Designing a nanobody against a bacterial acylphosphatase

The target is an acylphosphatase from Carnobacteriaceae, one of a family of small enzymes that hydrolyse acyl phosphates. The site is an exposed β-strand, together with parts of a neighbouring strand, a helix and a loop.

Target sequence: MNNFFSQIKSLFNGDSQKEVAPVSSSTTTPMNEPTNLNVKKVRLIVEGRVQGVGFRYTTKQVADRIGVYGIVRNENDGSVYIEVNGDPKKVDDFIEEIRHSPSPSGKVDHVTLEEDASIEERVKFSITN

Starting nanobody (VHH): QVQLQESGGGLVQAGESLRLSCAASGGIFSDYDVGWFRQAPGKEREFVASISGDGSFIYAMDFVKGRFTISRDNSKNTLYLQMNSLKPEDTAVYYCAAAYAGKTMRDEEYVLYWGQGTQVTVSS

Backbone model:
Amino acid sequence: MNNFFSQIKSLFNGDSQKEVAPVSSSTTTPMNEPTNLNVKKVRLIVEGRVQGVGFRYTTKQVADRIGVYGIVRNENDGSVYIEVNGDPKKVDDFIEEIRHSPSPSGKVDHVTLEEDASIEERVKFSITN
Amino acid sequence: QVQLQESGGGLVQAGESLRLSCAASGGIFSDYDVGWFRQAPGKEREFVASISGDGSFIYAMDFVKGRFTISRDNSKNTLYLQMNSLKPEDTAVYYCAAAYAGKTMRDEEYVLYWGQGTQVTVSS
């Protein structure tokens, strides 16, 4: 996604602004339009050598590069917990990268994935611990 | 060519458990992702869960969370579905399915082999 908001801020200088500013600042899905495309929402439980090896940081880098949103955190049992939402194909690409460890120092032994429509839909990908 | 045969279905009361089995023959079982779909009366077949060839990746729908457990035993060429706390809405024909590793089974378009199905009926 482009950095449209930074461009808009540069256009706010002065009263002589014309209405040539793009009004597509919102990538809004049209309301009430029937579509077959949904935001895909999944949680992952990732087991292996996944804590203390840069796994959460590299996971965020992958999410930001692909363009998916959510959270990643360490769990007390040594696993890494992820929630992710986004375009279904992008979420699938993200999942595949996680399965093969985004961290060169990490090793993913097991992943359990659940699709869950109740997951909070987020607009950025964050490390929460 | 791979052949899949489900077993373990039947009639049970709500709250009870069943374990489905799917025996595979003809091919190298561990080369395939395997999983379960179900088709309730009057509905389209829907994905339930899948497990990768080496067992390292499980993909499940949230309606099975906490109630169904998918597993495989590659030494016996068998896929399992343990179904606990069964509800009448779980009534369906359950199908075993196989796809080559690396293809998502979530979309049934990628399924290469289907079993014949086993009926699960949960009475209230």
């Amino acid at each position: 996604m482009n950095n449209f908001f930074s461009q808009i801020k540069s256009l706010f200088n002065g009263d002589s602004q014309k209405e040539v500013a793009p009004v597509s600042s919102s990538t809004t899905t049209p309301m009430n339009e029937p579509t077959n495309l949904n935001v895909k929402k999944v949680r992952l439980i990732v087991e292996g050598r996944v804590q203390g090896v840069g796994f959460r940081y590299t996971t965020k880098q992958v999410a930001d590069r692909i363009g998916v949103y959510g959270i990643v955190r360490n769990e007390n049992d040594g696993s890494v917990y992820i929630e992710v939402n986004g375009d279904p194909k992008k979420v699938d690409d993200f999942i595949e990268e996680i399965r093969h460890s985004p961290s060169p120092s990490g090793k993913v032994d097991h992943v359990t994935l659940e699709e869950d429509a109740s997951i909070e839909e987020r607009v950025k990908f964050s490390i929460t611990n | 060519q791979v052949q899949l045969q489900e077993s373990g279905g039947g009639l049970v009361q709500a709250g009870e458990s069943l374990r489905l089995s799917c025996a595979a023959s003809g091919g190298i079982f561990s080369d395939y992702d395997v999983g379960w779909f179900r088709q309730a009366p009057g509905k389209e077949r829907e994905f339930v869960a899948s497990i990768s060839g080496d067992g390292s990746f499980i993909y499940a729908m949230d309606f099975v969370k906490g109630r169904f457990t998918i597993s495989r035993d590659n030494s016996k060429n068998t896929l399992y579905l343990q179904m606990n706390s069964l509800k009448p809405e779980d009534t369906a024909v359950y199908y075993c399915a196989a796809a080559y590793a690396g293809k998502t089974m979530r979309d049934e378009e990628y399924v290469l082999y289907w079993g014949q199905g086993t009926q699960v009926t949960v009475s209230s």

All structures and outcomes here are computed, so each verdict reflects a predicted interface rather than an experiment. Numbering is sequential along each chain, not by an antibody scheme.

In the starting model, the nanobody's CDR2 and the framework after it run alongside the target strand. Binder Ser56, Ile58, Ala60 and Asp62 pair their backbones with those of target Val111, Leu113 and Glu115. Binder Phe57 and Tyr59 lay their rings on the target, and Arg106 reaches over from CDR3 to target Glu115. Each variant changes the best nanobody so far, called the parent, and is compared with it.

1. Ser52→Tyr/Ser56→Val/Ile58→Thr, all in CDR2, underperforms the starting design in silico by a wide margin. In the parent, Ser52 has no stable target contact, Ser56 bonds through its backbone to target Val111, and Ile58 rests against target His110 and Thr112. The variant cannot be placed reliably on the target. Threonine keeps isoleucine's branching but offers less nonpolar surface, which may matter, although the other changes could also be responsible.

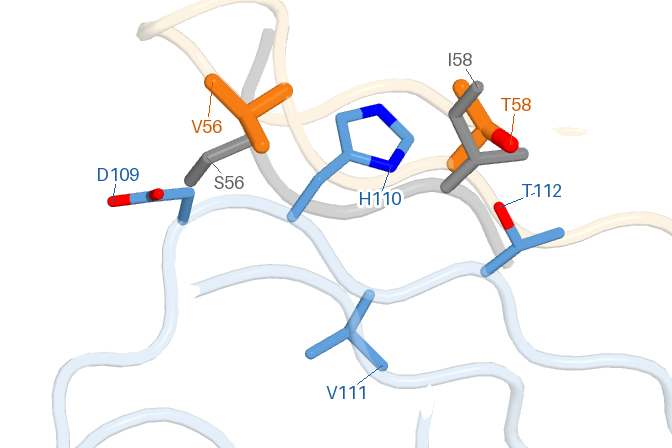
Ile58→Thr and Ser56→Val are shown with target Asp109 to Thr112, with old side chains gray, new ones orange and target residues blue. Only one of the repeated predictions is pictured each time, with dashes for its possible hydrogen bonds; the text counts only contacts that most of the models share.

2. With Ser52→Thr/Phe57→Pro/Arg106→Pro, the nanobody greatly underperforms in silico. The parent's Phe57 lies between helix and strand, against target Ile95, Arg99, Val111 and Leu113, while its Arg106 forms a salt bridge with target Glu115. No dependable binding mode emerges for the variant. The prolines remove both the ring and the charge, and proline's constrained backbone probably fits poorly in a paired strand.

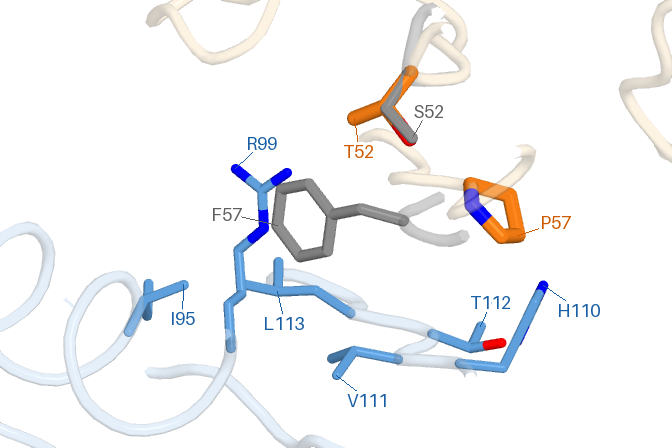
Phe57→Pro and Ser52→Thr appear with target Ile95, Arg99, Val111 and Leu113.

3. Ser52→Ala/Tyr59→Met underperforms heavily in silico. Binder Tyr59 ordinarily packs against target Leu113 and Glu115 and hydrogen-bonds to target Lys40 and Glu115; the variant's position is uncertain. Methionine is hydrophobic but has neither the ring nor the hydroxyl. Since binder Ser52 makes no lasting contact, losing tyrosine is the likelier cause, though an effect of alanine on loop shape is not excluded.

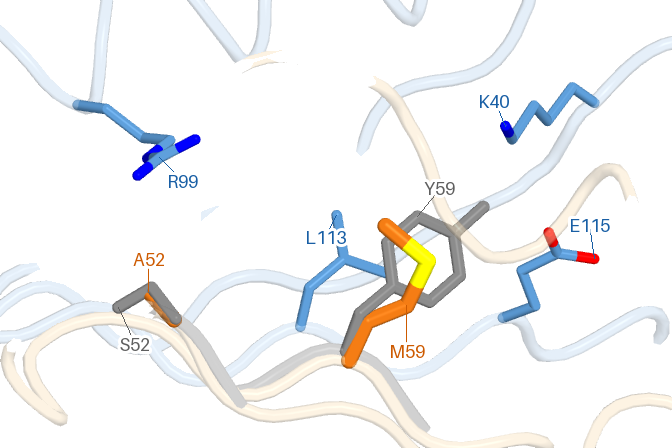
Tyr59→Met and Ser52→Ala are drawn with target Lys40, Arg99, Leu113 and Glu115.

4. The variant Ser56→Asp/Phe57→Tyr/Tyr59→Gly sharply underperforms the parent in silico. It yields no trustworthy complex, so any explanation rests on the old contacts. Glycine removes the side chain that reaches target Lys40 and Glu115 and makes the backbone more flexible. Tyrosine brings a hydroxyl toward the largely nonpolar patch around target Ile95, and aspartate, a poor strand former, may disturb pairing with target Val111.

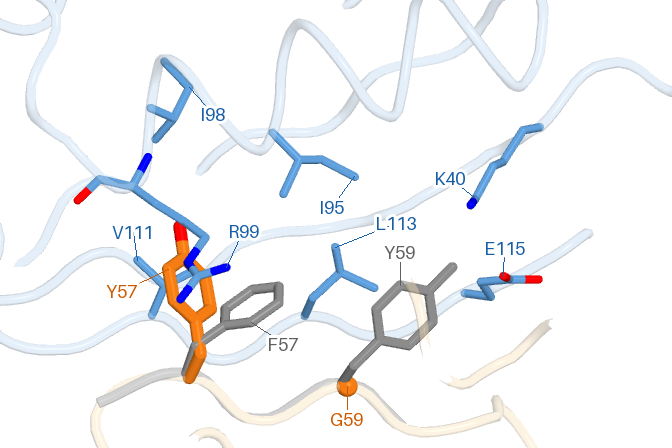
Phe57→Tyr and Tyr59→Gly are shown with target residues including Lys40, Ile95, Arg99, Leu113 and Glu115.

5. Gly55→Asn/Phe57→Glu also underperforms in silico, and the gap is large. The parent's Gly55 makes a backbone hydrogen bond to target His110, and its Phe57 covers target Ile95, Val111 and Leu113. The variant finds no convincing placement. Glutamate could in principle pair with target Arg99, but the cost of burying a charge among those nonpolar residues plausibly outweighs that attraction.

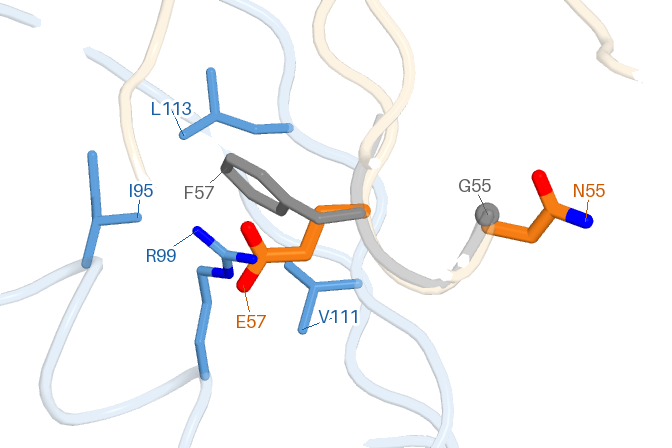
Phe57→Glu and Gly55→Asn appear with target Ile95, Arg99, Val111 and Leu113.

6. Combining Gly55→Pro/Ser56→Ile/Ile58→Leu gives a design that strongly underperforms in silico. These positions line target His110 to Leu113 in the parent, whereas the variant's contacts cannot be assigned with confidence. Proline may forbid a turn that glycine allows, and leucine, though as large as isoleucine, lacks the β-branching that favors a strand.

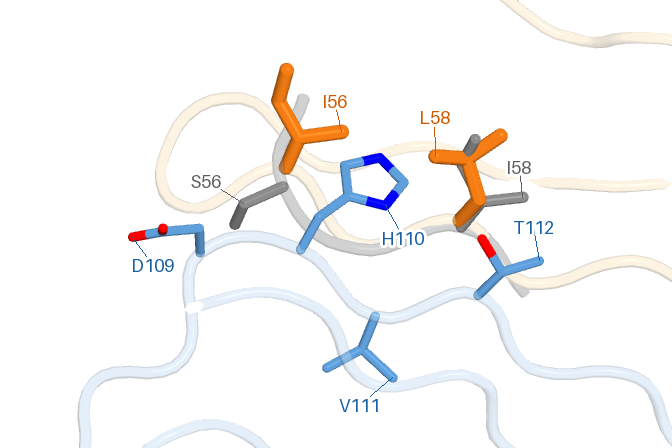
Ile58→Leu and Ser56→Ile are drawn beside target Asp109 to Thr112.

7. Gly55→Arg/Thr104→Ser, spanning CDR2 and CDR3, outperforms the parent in silico. The backbone hydrogen bond from binder Gly55 to target His110 gives way to a glancing contact from Arg55, and binder position 104 has no stable contact before or after. The nanobody shifts: its Ile58 no longer leans on target His110, and its Arg106 now packs against target Glu115 while keeping the salt bridge. The changed residues' own contacts do not explain the gain, and neither change can be credited alone. Both are carried forward in the new parent.

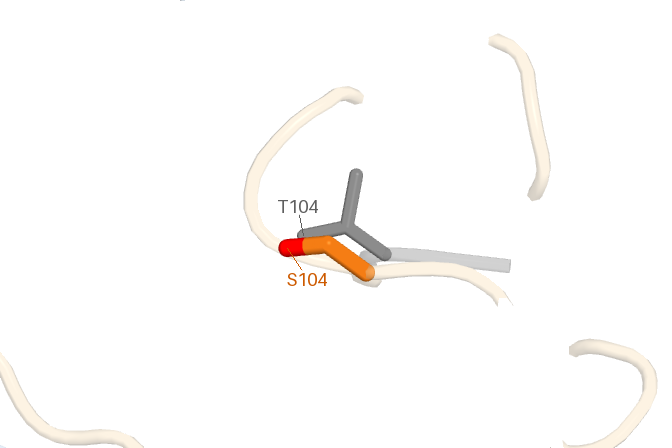
Thr104→Ser is shown, with no target residue near enough to draw.

8. In CDR3, Tyr100→Pro/Ala101→Asn underperforms the new parent in silico by a long way. Neither position holds a steady contact with the target in either design. The nanobody nevertheless moves, and its Ile58 regains contact with target His110. The contacts leave the loss unexplained; one possibility is that replacing a large aromatic residue with proline reshapes CDR3.

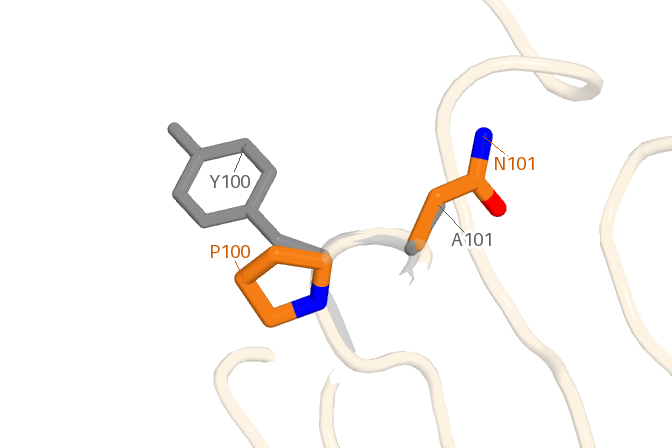
Tyr100→Pro and Ala101→Asn are shown, with no target residue within drawing range.

9. The changes Phe57→Leu/Ile58→Thr/Glu109→Asp make the design underperform severely in silico. In the parent, Phe57 spans the target's helix and strand, Ile58 lies on target Thr112, and binder Glu109 has no regular partner on the target. The variant's docking is unreliable. Although each change is chemically modest, leucine and threonine both shrink the nonpolar surface in the middle of the paired segment, which probably loosens its fit.

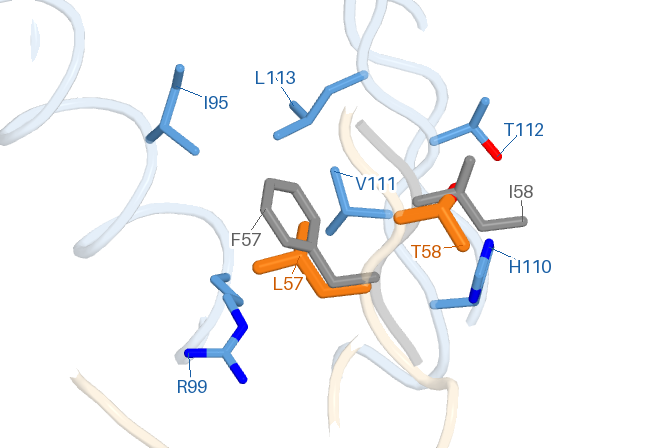
Phe57→Leu and Ile58→Thr appear with target Ile95, Arg99 and His110 to Leu113.

10. Phe57→Tyr/Ile58→Trp/Asp107→Asn greatly underperforms in silico. Binder Asp107 has no stable contact to lose, but Phe57 sits against the patch around target Ile95 and Ile58 against target Thr112. With the replacements, no clear arrangement is predicted. Tryptophan may be too bulky, or the added hydroxyl poorly accommodated. Tyrosine at binder position 57 also features in variant 4, but neither case isolates it.

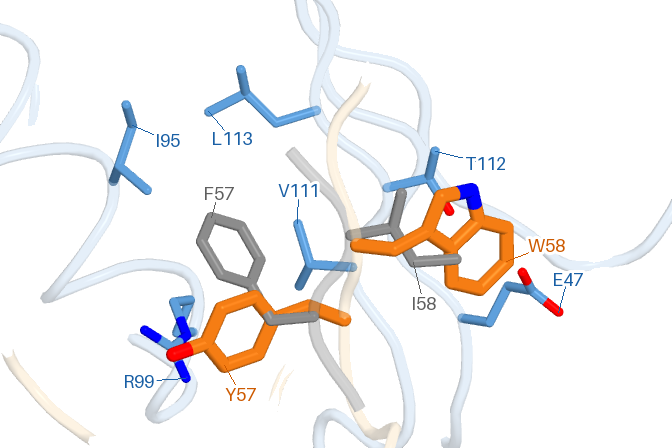
Phe57→Tyr and Ile58→Trp are drawn with target Glu47, Ile95, Arg99 and Val111 to Leu113.

11. A nanobody carrying Ser56→Gly/Ile58→Ala/Asp107→Tyr underperforms by a large margin in silico. The parent's Ser56 and Ile58 pair with the target backbone at Val111 and Leu113, while the variant has no well-defined position. Glycine and alanine retain the atoms needed for those bonds, but side chains also influence whether a backbone stays extended. Added flexibility and reduced packing against target Thr112 are therefore plausible causes.

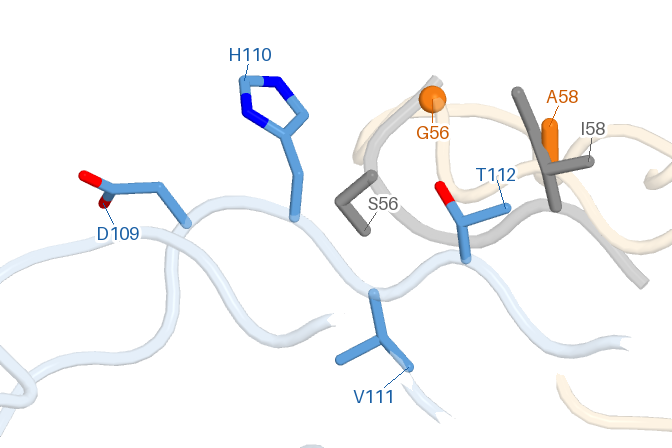
Ile58→Ala and Ser56→Gly are shown beside target Asp109 to Thr112.

12. Ser56→Asn/Ile58→Pro underperforms drastically in silico. Binder Ile58 shares backbone hydrogen bonds with target Val111 and Leu113, and no reliable complex is predicted after the changes. Proline has no amide hydrogen to donate, so it cannot reproduce the full pairing. That is a likely explanation, although asparagine's contribution is unknown.

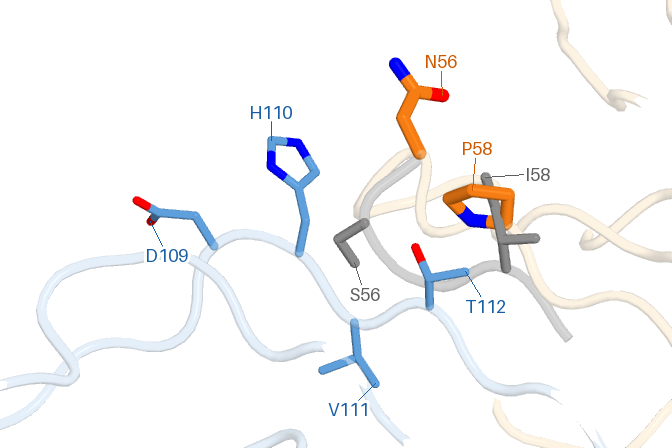
Ile58→Pro and Ser56→Asn appear beside target Asp109 to Thr112.

13. With Ser56→Tyr/Tyr59→Lys/Arg106→Tyr, the design again heavily underperforms its parent in silico. Binder Tyr59 and Arg106 converge on target Glu115, supplying a hydrogen bond and a salt bridge, but the variant's placement is unresolved. Tyrosine cannot replace arginine's charge. The new lysine might reach target Glu115, yet it could also be repelled by target Lys40 and has no ring to lay on target Leu113.

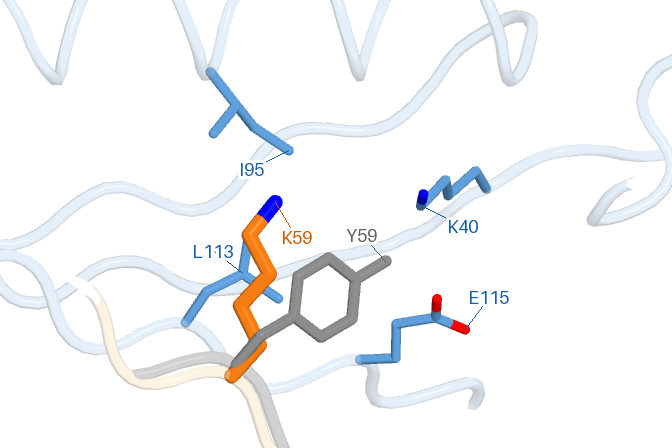
Tyr59→Lys is drawn with target Lys40, Ile95, Leu113 and Glu115.

14. Ser56→Arg/Phe57→Trp strongly underperforms in silico. The parent's Ser56 pairs with target Val111 and its Phe57 fills the adjoining patch, whereas the variant cannot be docked with confidence. Tryptophan remains aromatic, but its larger ring may hold the backbones too far apart. The long, charged arginine could equally contribute.

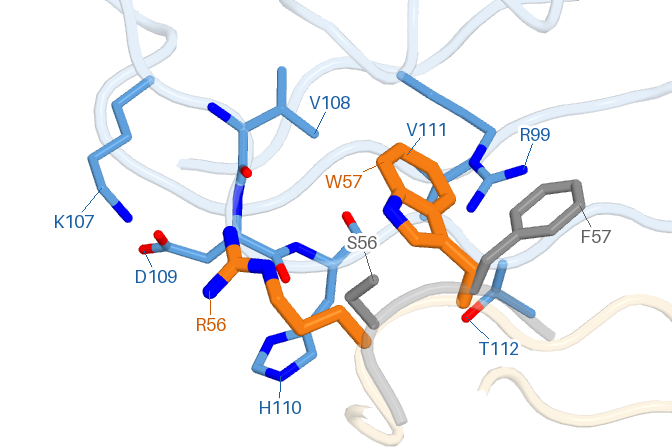
Phe57→Trp and Ser56→Arg are shown with target Arg99 and Lys107 to Thr112.

15. The combination Arg55→Gly/Ser104→Ile/Asp107→Thr underperforms in silico by a wide margin. Binder position 55 still only grazes target His110, position 107 still lacks a stable contact, and the new Ile104 brushes target Phe12 and Arg99. Larger differences appear elsewhere as the nanobody shifts. Its Arg106 trades the salt bridge with target Glu115 for one with target Asp92, coming close to the positive target Lys40. Binder Lys65 leaves target Glu114 and also moves away from the like-charged target Arg43. The displaced Arg106 may account for the loss, but the change that drives the shift is not isolated.

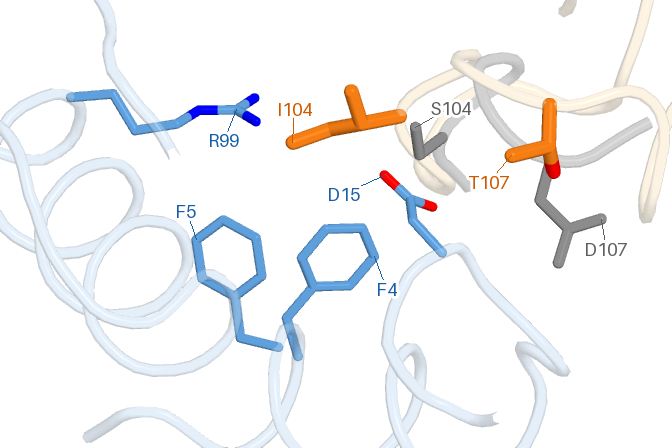
Ser104→Ile and Asp107→Thr appear with target Phe4, Phe5, Asp15 and Arg99.

16. Arg55→Lys/Phe57→Leu/Ile58→Tyr sharply underperforms in silico. Lysine preserves the charge at a position that scarcely meets target His110, so suspicion falls on the other changes. Leucine probably covers the patch around target Ile95 less fully than phenylalanine, and tyrosine may sit awkwardly on target Thr112. The predicted complex is too uncertain to test either idea.

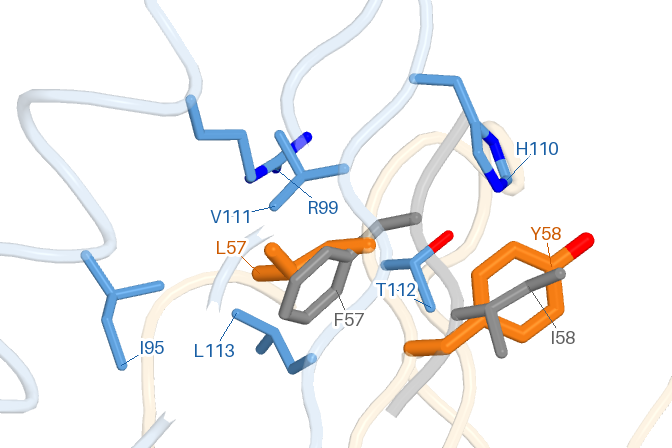
Phe57→Leu and Ile58→Tyr are drawn with target Ile95, Arg99 and His110 to Leu113.

17. With Arg55→Gly/Glu109→Ser/Tyr110→Asn, the nanobody outperforms the parent in silico, and all three changes are kept. Binder Gly55, like the arginine before it, only skims target His110. Binder positions 109 and 110, in CDR3, have no persistent target contact before or after, although the nanobody settles differently on the site. Direct contacts do not explain the gain; smaller, neutral polar residues may alter how CDR3 sits. Arg55→Gly also occurs in variant 15, which suggests that the accompanying CDR3 changes separate the two outcomes.

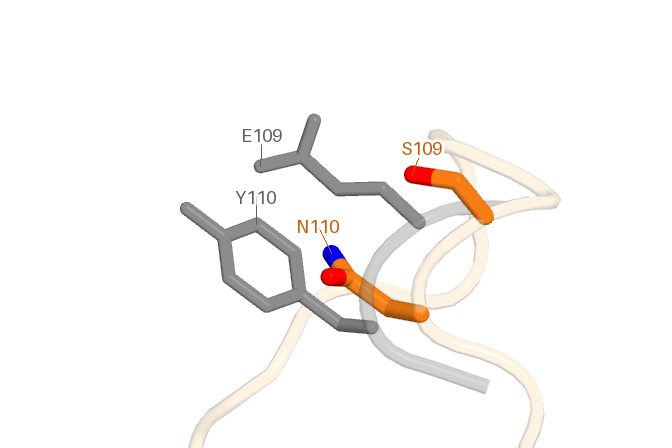
Tyr110→Asn and Glu109→Ser are shown, with no target residue close enough to include.

Variant 17 is the best design overall, and it far outperforms the starting nanobody in silico, with a confidently predicted interface. Because binder position 55 has returned to glycine, its net changes are Thr104→Ser/Glu109→Ser/Tyr110→Asn, all in CDR3.

Final nanobody: QVQLQESGGGLVQAGESLRLSCAASGGIFSDYDVGWFRQAPGKEREFVASISGDGSFIYAMDFVKGRFTISRDNSKNTLYLQMNSLKPEDTAVYYCAAAYAGKSMRDESNVLYWGQGTQVTVSS

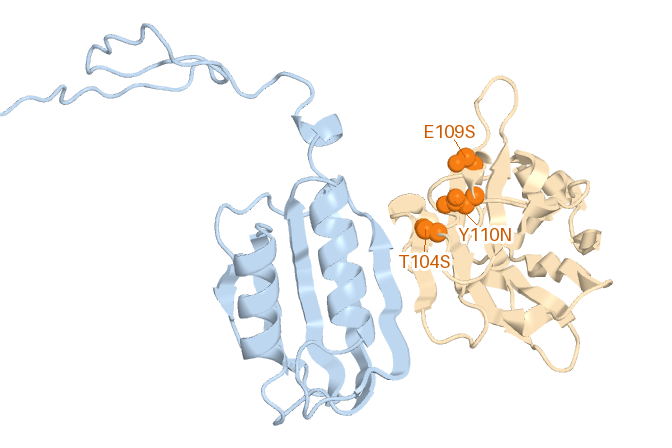
The whole final complex is shown with the target pale blue, the binder pale orange and the side chains that differ from the start as orange spheres.

The predictions favor a binder that pairs with the target's exposed strand, using the backbones of binder Ser56, Ile58, Ala60 and Asp62 against target Val111, Leu113 and Glu115. Along this segment, they favor a small serine at 56, a plain aromatic ring at 57 for target Ile95, Arg99, Val111 and Leu113, and a β-branched hydrophobic side chain at 58 over target Thr112. Tyrosine at binder position 59 supplies both packing and hydrogen bonds, the latter to target Lys40 and Glu115. Binder Met61 lies against that same glutamate, and the positive binder Arg106 balances its charge.

The predictions disfavor disturbing this segment. Every variant that alters binder positions 56 to 59 loses its reliable placement, whether it introduces proline, glycine, charge, bulk or a close chemical relative. Those changes always come in combination, so the tolerance of each position alone remains uncertain. The modelled gains instead accompany small, neutral polar residues at CDR3 positions 104, 109 and 110, while the combinations containing Pro100 or Ile104 fare much worse. The favored design keeps the CDR2 strand and the salt bridge to target Glu115 intact, and varies CDR3 where it makes no steady contact with the target.